Interviewer: The target is a Rad52/22 double-strand break repair protein from unclassified Chloroflexota.

Target sequence: MDQHQLLERLTEPFPFPQVNWKPRTISGDGTRALAVAYIDARDVAERLDSVVGPANWAVDHKDVGGQMLTGIGLRHPETGEWVWKWDTGLIGREGDEAMSVKGNLSDGLKRAAVLWGVGRYLYRLPKSWVGYDNQKKRLTETPALPRWALPYGEAKAATSPDRGRPDSRSAPKVEIAQKAA

Starting minibinder: MEEFFRRARRAKREGDIDEFLELQMYFVENVENFTRSQIRLFFRIVREFWGQFGLDDDDDIRRARQ

Predicted structure:
Amino acid sequence: MDQHQLLERLTEPFPFPQVNWKPRTISGDGTRALAVAYIDARDVAERLDSVVGPANWAVDHKDVGGQMLTGIGLRHPETGEWVWKWDTGLIGREGDEAMSVKGNLSDGLKRAAVLWGVGRYLYRLPKSWVGYDNQKKRLTETPALPRWALPYGEAKAATSPDRGRPDSRSAPKVEIAQKAA
Amino acid sequence: MEEFFRRARRAKREGDIDEFLELQMYFVENVENFTRSQIRLFFRIVREFWGQFGLDDDDDIRRARQ
């Protein structure tokens, strides 16, 4: 499998039930919320394992400007050379150090994976305002996804031939001169 | 440098993932050209950018506490 095929597979949508939703912005009357889609770090690791193989990706960390950057390296399938993409990390300003450190490491993995195209499509979803239970602080419904944001099998079952697809640039670019410190 | 931060703030305001990732990669490759205060400013922009998409990991931590 060449690198282009690996990168295409990394960008594939996740099954609809695997995508998680949480409220972000609550309406003034508390009855609706802007729903935000996300995947967790386990979903990232499983996608990398299945697409490139567990021996062909790695995680590393480095301190840059007082922030812990998380990097994901992929081994090029033809040359065996490692290409690294580095997230800038998030260091919380919270007093709860255990929560802040754990959150930053998980965020770093997810954000570094977006640099490789994993889950990047979620940031292109149209904004969805759905029902919200202000007492329980929970969404009461799950947004529908556009057909281009569903796995091939699900999209094929629901998709008309004329349904557009997002820009093919969802896959990350491969840079020949990229070096990480 | 003014142009870099203008683009970064705009990408954050617009939620432009493609532009933001490009700027993030540039920053990491060129960090030695940023002052300490510029580095802190960029990381604040980064935090605000990802925060609007819910990548603050509070939900992952909450679910793990079961």

Designer: All structures and binding effects here are computed predictions, not measurements.

Interviewer: The first step is I17D+F53W. Both old side chains, in neighboring helices, touch target Y123. True or false: predicted binding falls below the parent's.

Designer: True, it falls, and the complex cannot be modelled reliably. Added charge or bulk may disturb the nonpolar contact with Y123, but either edit could be responsible.

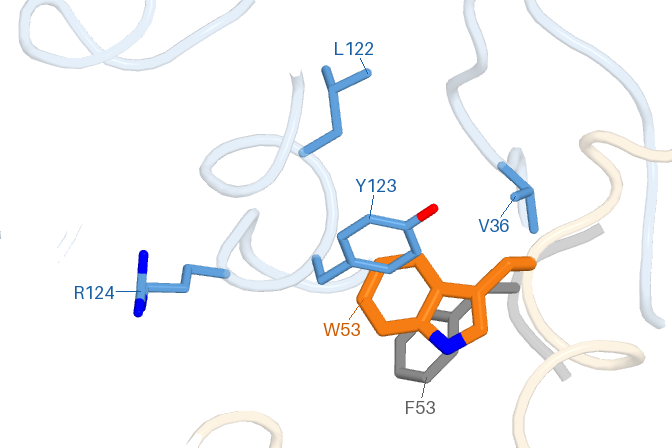
F53W laid onto the parent's pose near target Y123 and R124, with the old side chain gray, the new one orange and target residues blue. Each close-up shows one of several predicted models, with close polar atoms joined by dashes; a bond that most other predictions lack is treated as absent in the text.

Interviewer: I39T changes a third-helix residue with no steady target contact. Is predicted binding gained or reduced?

Designer: Neither, so the parent stays. T39 reaches target G65, but the binder shifts and loses salt bridges to target K22 and K110, perhaps offsetting that.

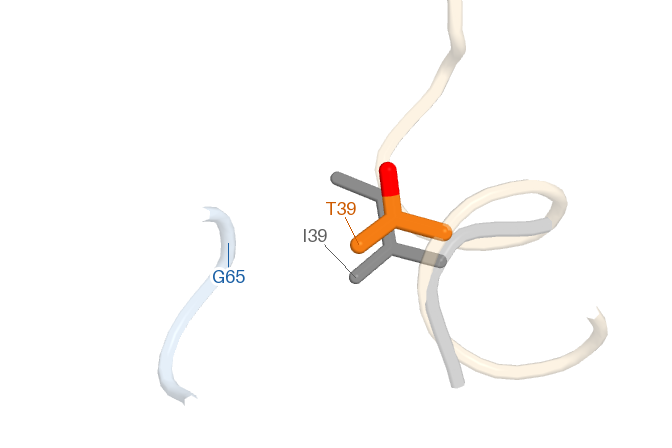
I39T beside target G65.

Interviewer: R47, in the same helix, rests against target L90. Would R47D be predicted to mature affinity?

Designer: Yes, and it becomes the parent. D47 still touches L90, while binder Q24 gains a hydrogen bond to target T88. An acid probably suits this lysine- and arginine-rich surface better.

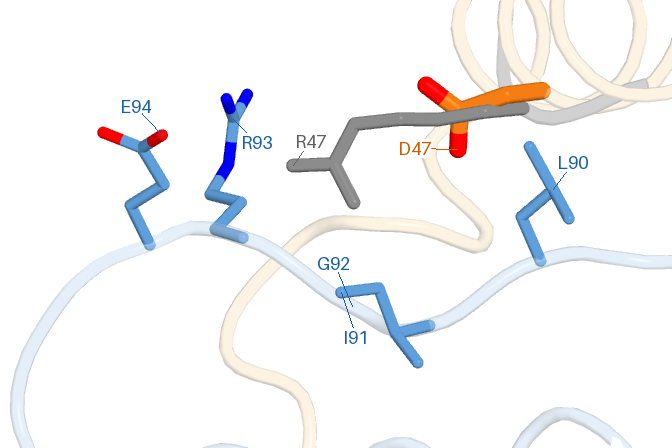
R47D near target L90, I91 and R93.

Interviewer: D18, in the second helix, forms a salt bridge with target R124. True or false: D18W is predicted to bind less well.

Designer: True, far less well, with no dependable placement. Tryptophan removes the charge pairing and adds bulk, and either could hurt.

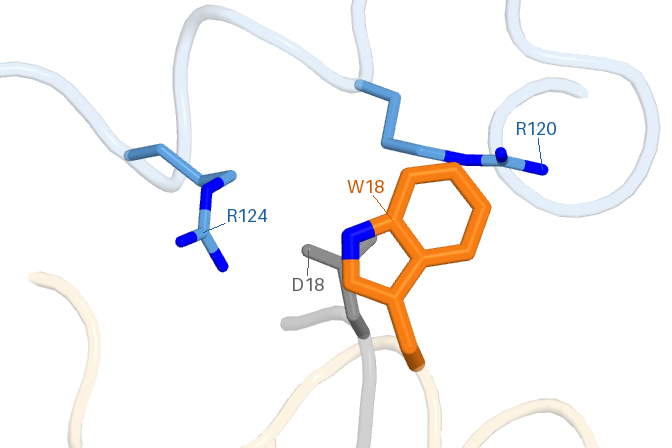
D18W with target R120 and R124.

Interviewer: One turn along, L21 nestles against target V114, L115 and R120. Does L21A gain or reduce predicted binding?

Designer: Neither, and it isn't kept. Alanine retains only L115, but the binder resettles, with its D18 pairing with target R120 instead of R124. Such adjustments may compensate for the smaller side chain.

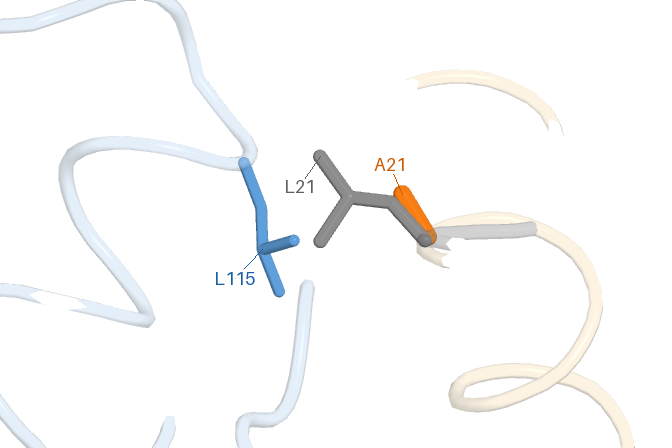
L21A near target L115, with the old binder laid onto the new pose.

Interviewer: G15P+R63A changes loop residues: G15 grazes target Y123, and R63 lies near the like-charged target R42. Is that affinity-maturing in the predictions?

Designer: No, affinity stays flat, and the parent stands. Neither new residue holds a contact. Any relief from repulsion may be cancelled by binder Q24 losing its hydrogen bond to target T88.

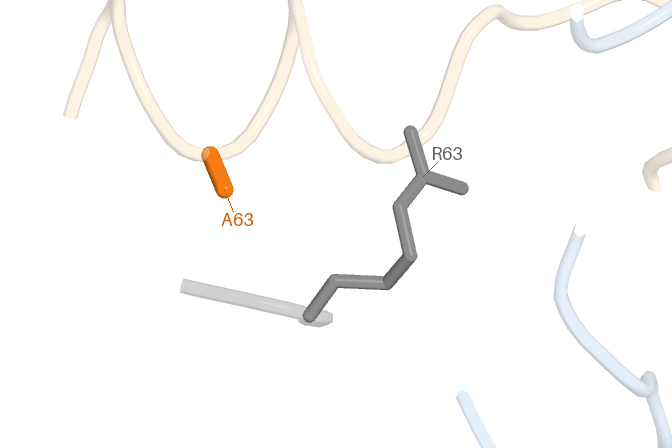
R63A, with the old binder laid onto the new pose and no target residue close enough to draw.

Interviewer: L55, in the tail after the third helix, leans on target Y123. True or false: L55V weakens predicted binding.

Designer: False, it improves, and the edit carries forward. V55 keeps Y123 and adds a backbone hydrogen bond to target K22, while binder D56 pairs with target R111. The shorter side chain may let the tail reseat, though binder D59 loses its salt bridge to K22.

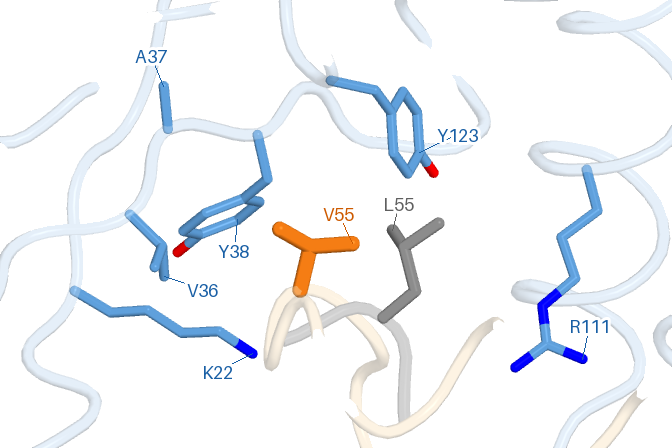
L55V among target K22, R111 and Y123.

Interviewer: Next is Q24K+I61E. Helical Q24 touches target D87 and hydrogen-bonds to T88, while the tail's I61 has no steady partner. Is predicted binding gained or reduced?

Designer: Reduced, so both are dropped. K24 forms a salt bridge with D87, but the T88 bond goes, and binder L21 leaves target L115. E61 finds no partner. The charge pair may not repay those losses, although the edits aren't tested separately.

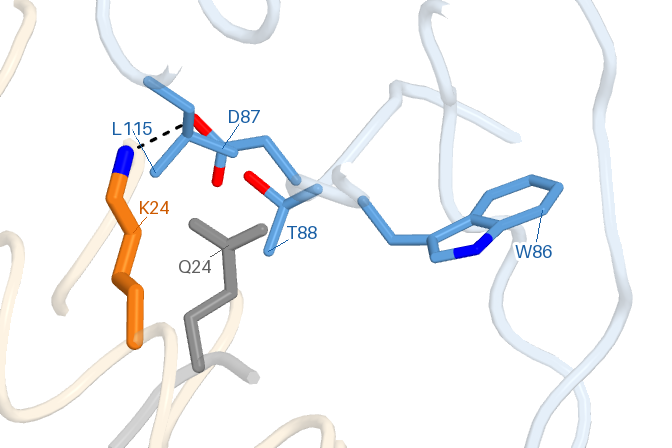
Q24K beside target D87 and T88.

Interviewer: I17 sits against target Y123. Would I17Y alone count as predicted affinity maturation?

Designer: No, it erodes affinity severely and leaves the binder's position uncertain. With the earlier aspartate variant, this suggests a preference for a compact, nonpolar side chain.

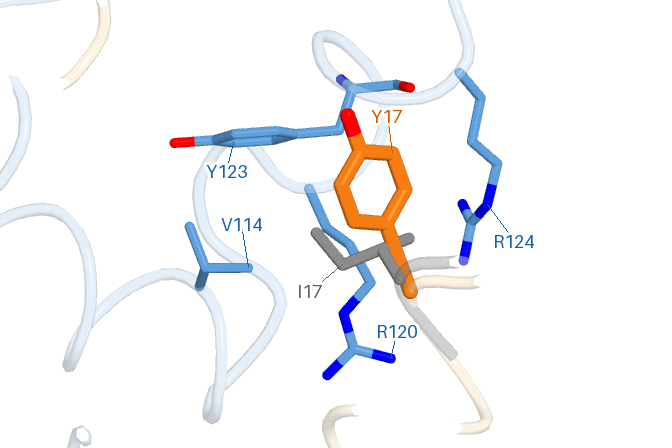
I17Y laid onto the parent's pose near target V114, R120 and Y123.

Interviewer: In this parent, L21 contacts target L115 and R120. True or false: L21W lowers predicted binding.

Designer: True, so leucine stays. Tryptophan touches target V114 and R120 but loses L115 as the binder moves. Its broad ring probably fits poorly against this target helix.

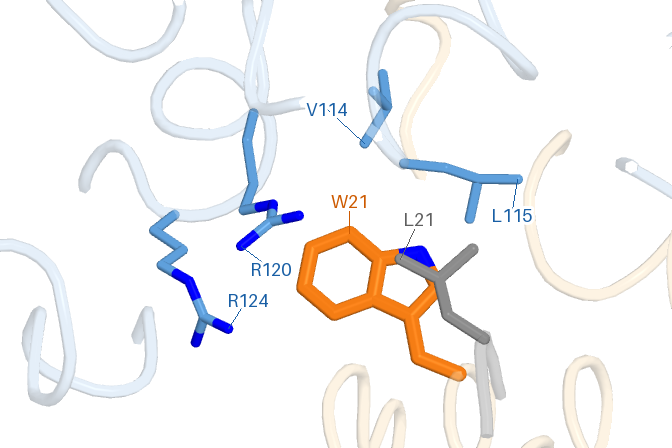
L21W among target V114, L115 and R120.

Interviewer: Now F20M+F53M+D58E+A64T. F53 touches target Y123, while helical F20 and the tail's D58 and A64 lack steady contacts. Is binding expected to be gained or reduced?

Designer: Gained, and all four enter the parent. M53 keeps Y123, E58 brushes target K22, and M20 and T64 remain unengaged. Elsewhere, binder F43 adds target V64 and G89, and binder R36 reaches target G65. The third helix may sit better, but no single edit can be credited.

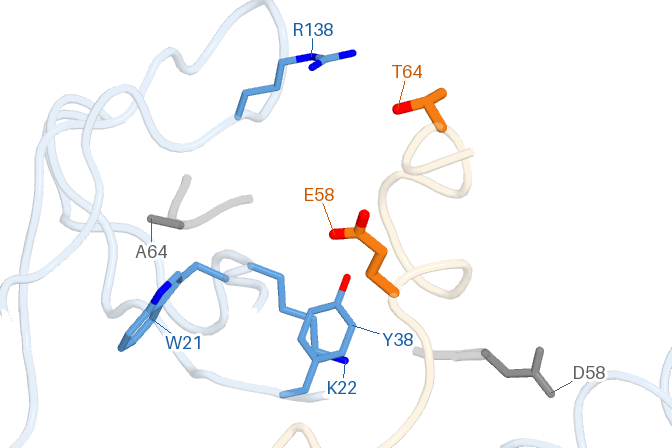
D58E and A64T near target W21, K22, Y38 and R138, with the old binder laid onto the new pose.

Interviewer: Consider L21Y+R40N+M53F+R65K. L21 meets target V114, L115 and R120; R40 skims target Q67; M53 touches target Y123; R65 has no steady partner. Does predicted affinity mature?

Designer: No, it erodes sharply. Y21 contacts target K85 and L115, giving up V114 and R120. F53 keeps Y123, and N40 and K65 hold nothing. Another ring at position 21 is a plausible culprit, though the other edits may contribute.

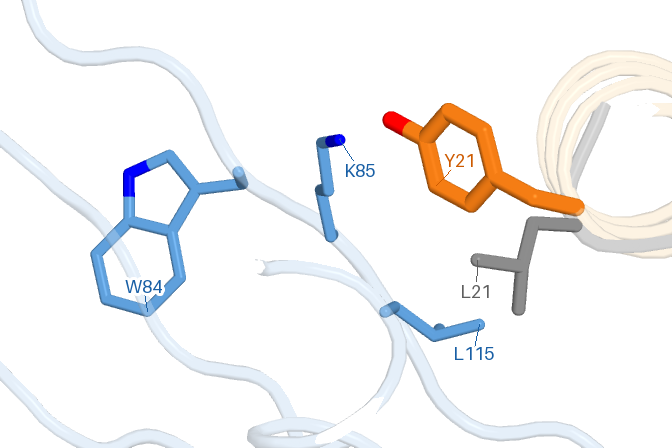
L21Y near target W84, K85 and L115, with the old binder laid onto the new pose.

Interviewer: L21F alone changes that same leucine, against target V114, L115 and R120. True or false: predicted binding drops below the parent's.

Designer: True, by a wide margin, and no credible complex emerges. Since alanine is tolerated and every aromatic variant fares worse, shape probably matters more here than hydrophobicity.

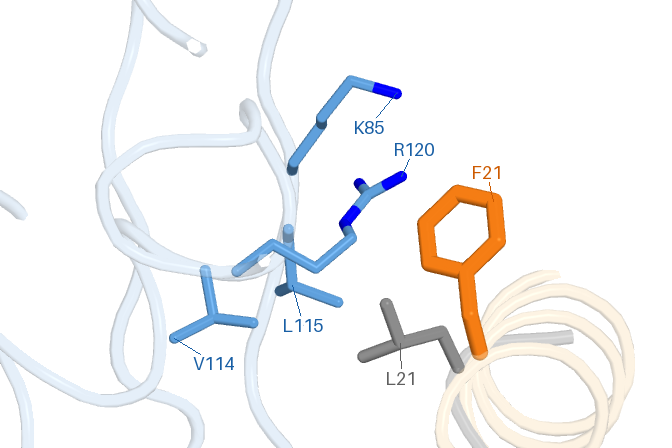
L21F laid onto the parent's pose near target V114, L115 and R120.

Interviewer: The tail's D57 hydrogen-bonds to target S106, makes a backbone hydrogen bond with the like-charged D107, and pairs with K110. Is predicted binding gained or reduced with D57P?

Designer: Greatly reduced. Proline holds none of those contacts, and binder V55 also loses its backbone bond to K110. Lacking both a carboxylate and a backbone NH, proline probably cannot anchor the tail.

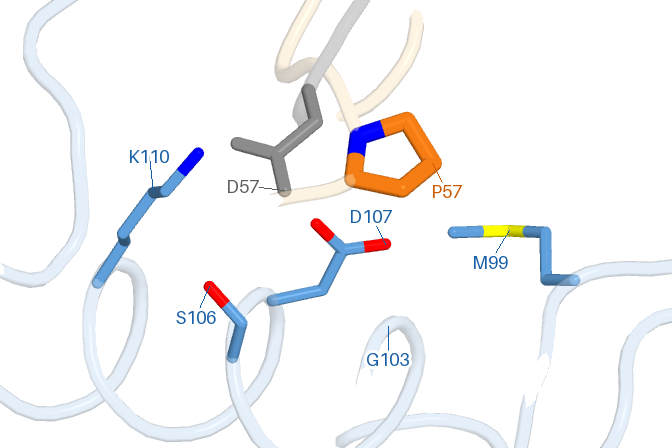
D57P near target S106, D107 and K110.

Interviewer: Take F27M+Q52Y+M53L+R65L. F27 lies against target T88, Q52 makes a backbone hydrogen bond with target R24, M53 touches target Y123, and R65 is unengaged. Would the predictions call this affinity-maturing?

Designer: No, affinity falls steeply, with no trustworthy arrangement to inspect. Disturbing both contact helices may be too much, but the cause can't be assigned.

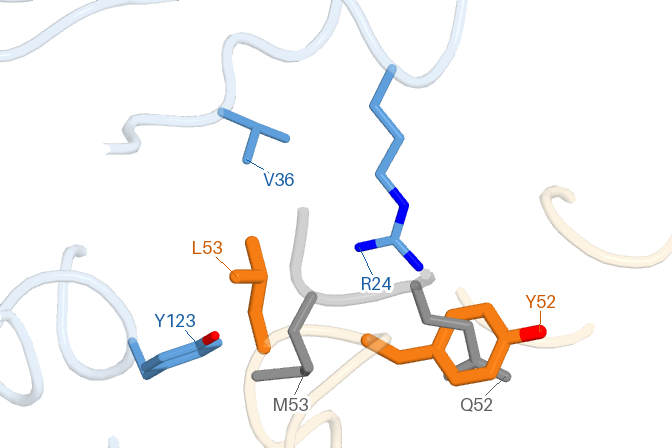
M53L and Q52Y near target R24, V36 and Y123.

Interviewer: In V55L+R62K, V55 touches target Y123 and K110, with a backbone hydrogen bond to the latter, while R62 has no steady contact. True or false: predicted binding suffers.

Designer: False, it improves, giving a new parent. L55 keeps those contacts and adds target R111, while K62 lightly meets target R24 and I26. This reverses the helpful L55V, so leucine's longer reach may suit the reseated tail, or K62 may supply the gain.

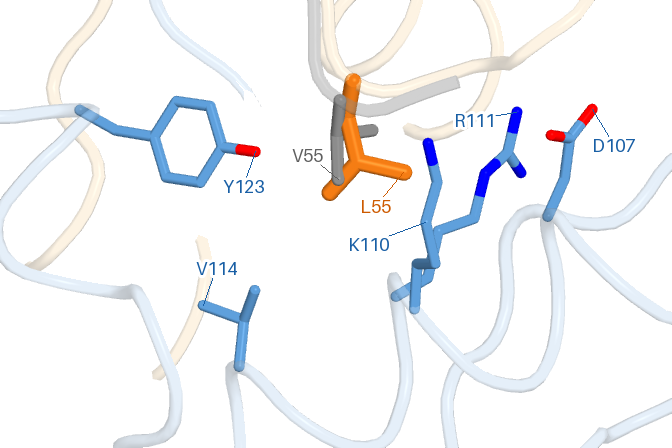
V55L among target K110, R111 and Y123.

Interviewer: T64, near the tail's end, only grazes target I26, S27 and G28. Is predicted binding gained or reduced with T64E?

Designer: Neither, so it isn't adopted. E64 touches target T25, S27 and W129 and forms a backbone-to-backbone hydrogen bond with I26. The contacts don't explain the flat result.

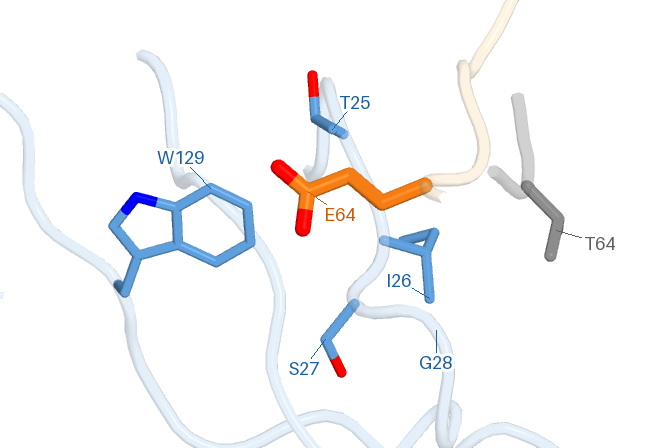
T64E near target T25, I26, S27 and W129, with the old binder laid onto the new pose.

Interviewer: Which design is best overall?

Designer: The one from the V55L+R62K step, predicted to bind far better than the start, with a confidently modelled interface. It carries F20M+R47D+F53M+D58E+R62K+A64T, with position 55 back to leucine.

Final sequence: MEEFFRRARRAKREGDIDEMLELQMYFVENVENFTRSQIRLFFRIVDEFWGQMGLDDEDDIKRTRQ

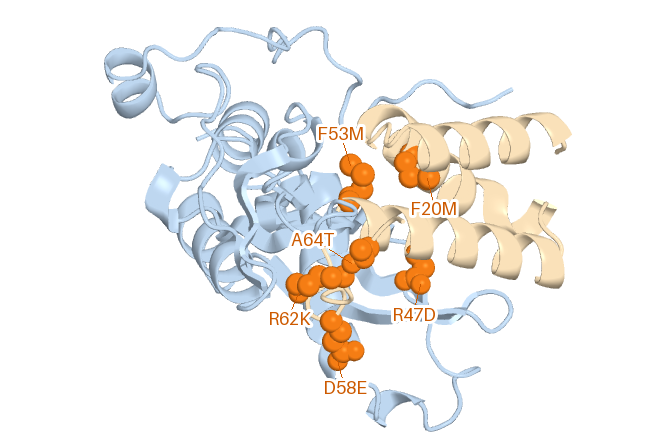
The whole final complex, with the target pale blue, the binder pale orange and side chains that differ from the start as orange spheres.

Interviewer: What does this target want from a binder?

Designer: The predictions favor nonpolar contacts surrounded by well-placed acids. Binder I17 and L21 suit the patch around target V114, L115 and Y123 as compact aliphatic residues, with M53 and L55 also meeting Y123. Binder F27, F42 and F43 lie against target T88, while binder Q24 and W50 hydrogen-bond to target D87. Those aromatics are retained features, mostly untested.

Acids face the target's basic residues: binder D18 pairs with R124, D47 and D56 with R111, D57 with K110, and D59 with R24. The predictions argue against aromatics at binder positions 17, 18 and 21 and proline at 57, and against assuming that an extra salt bridge or tail contact means tighter binding.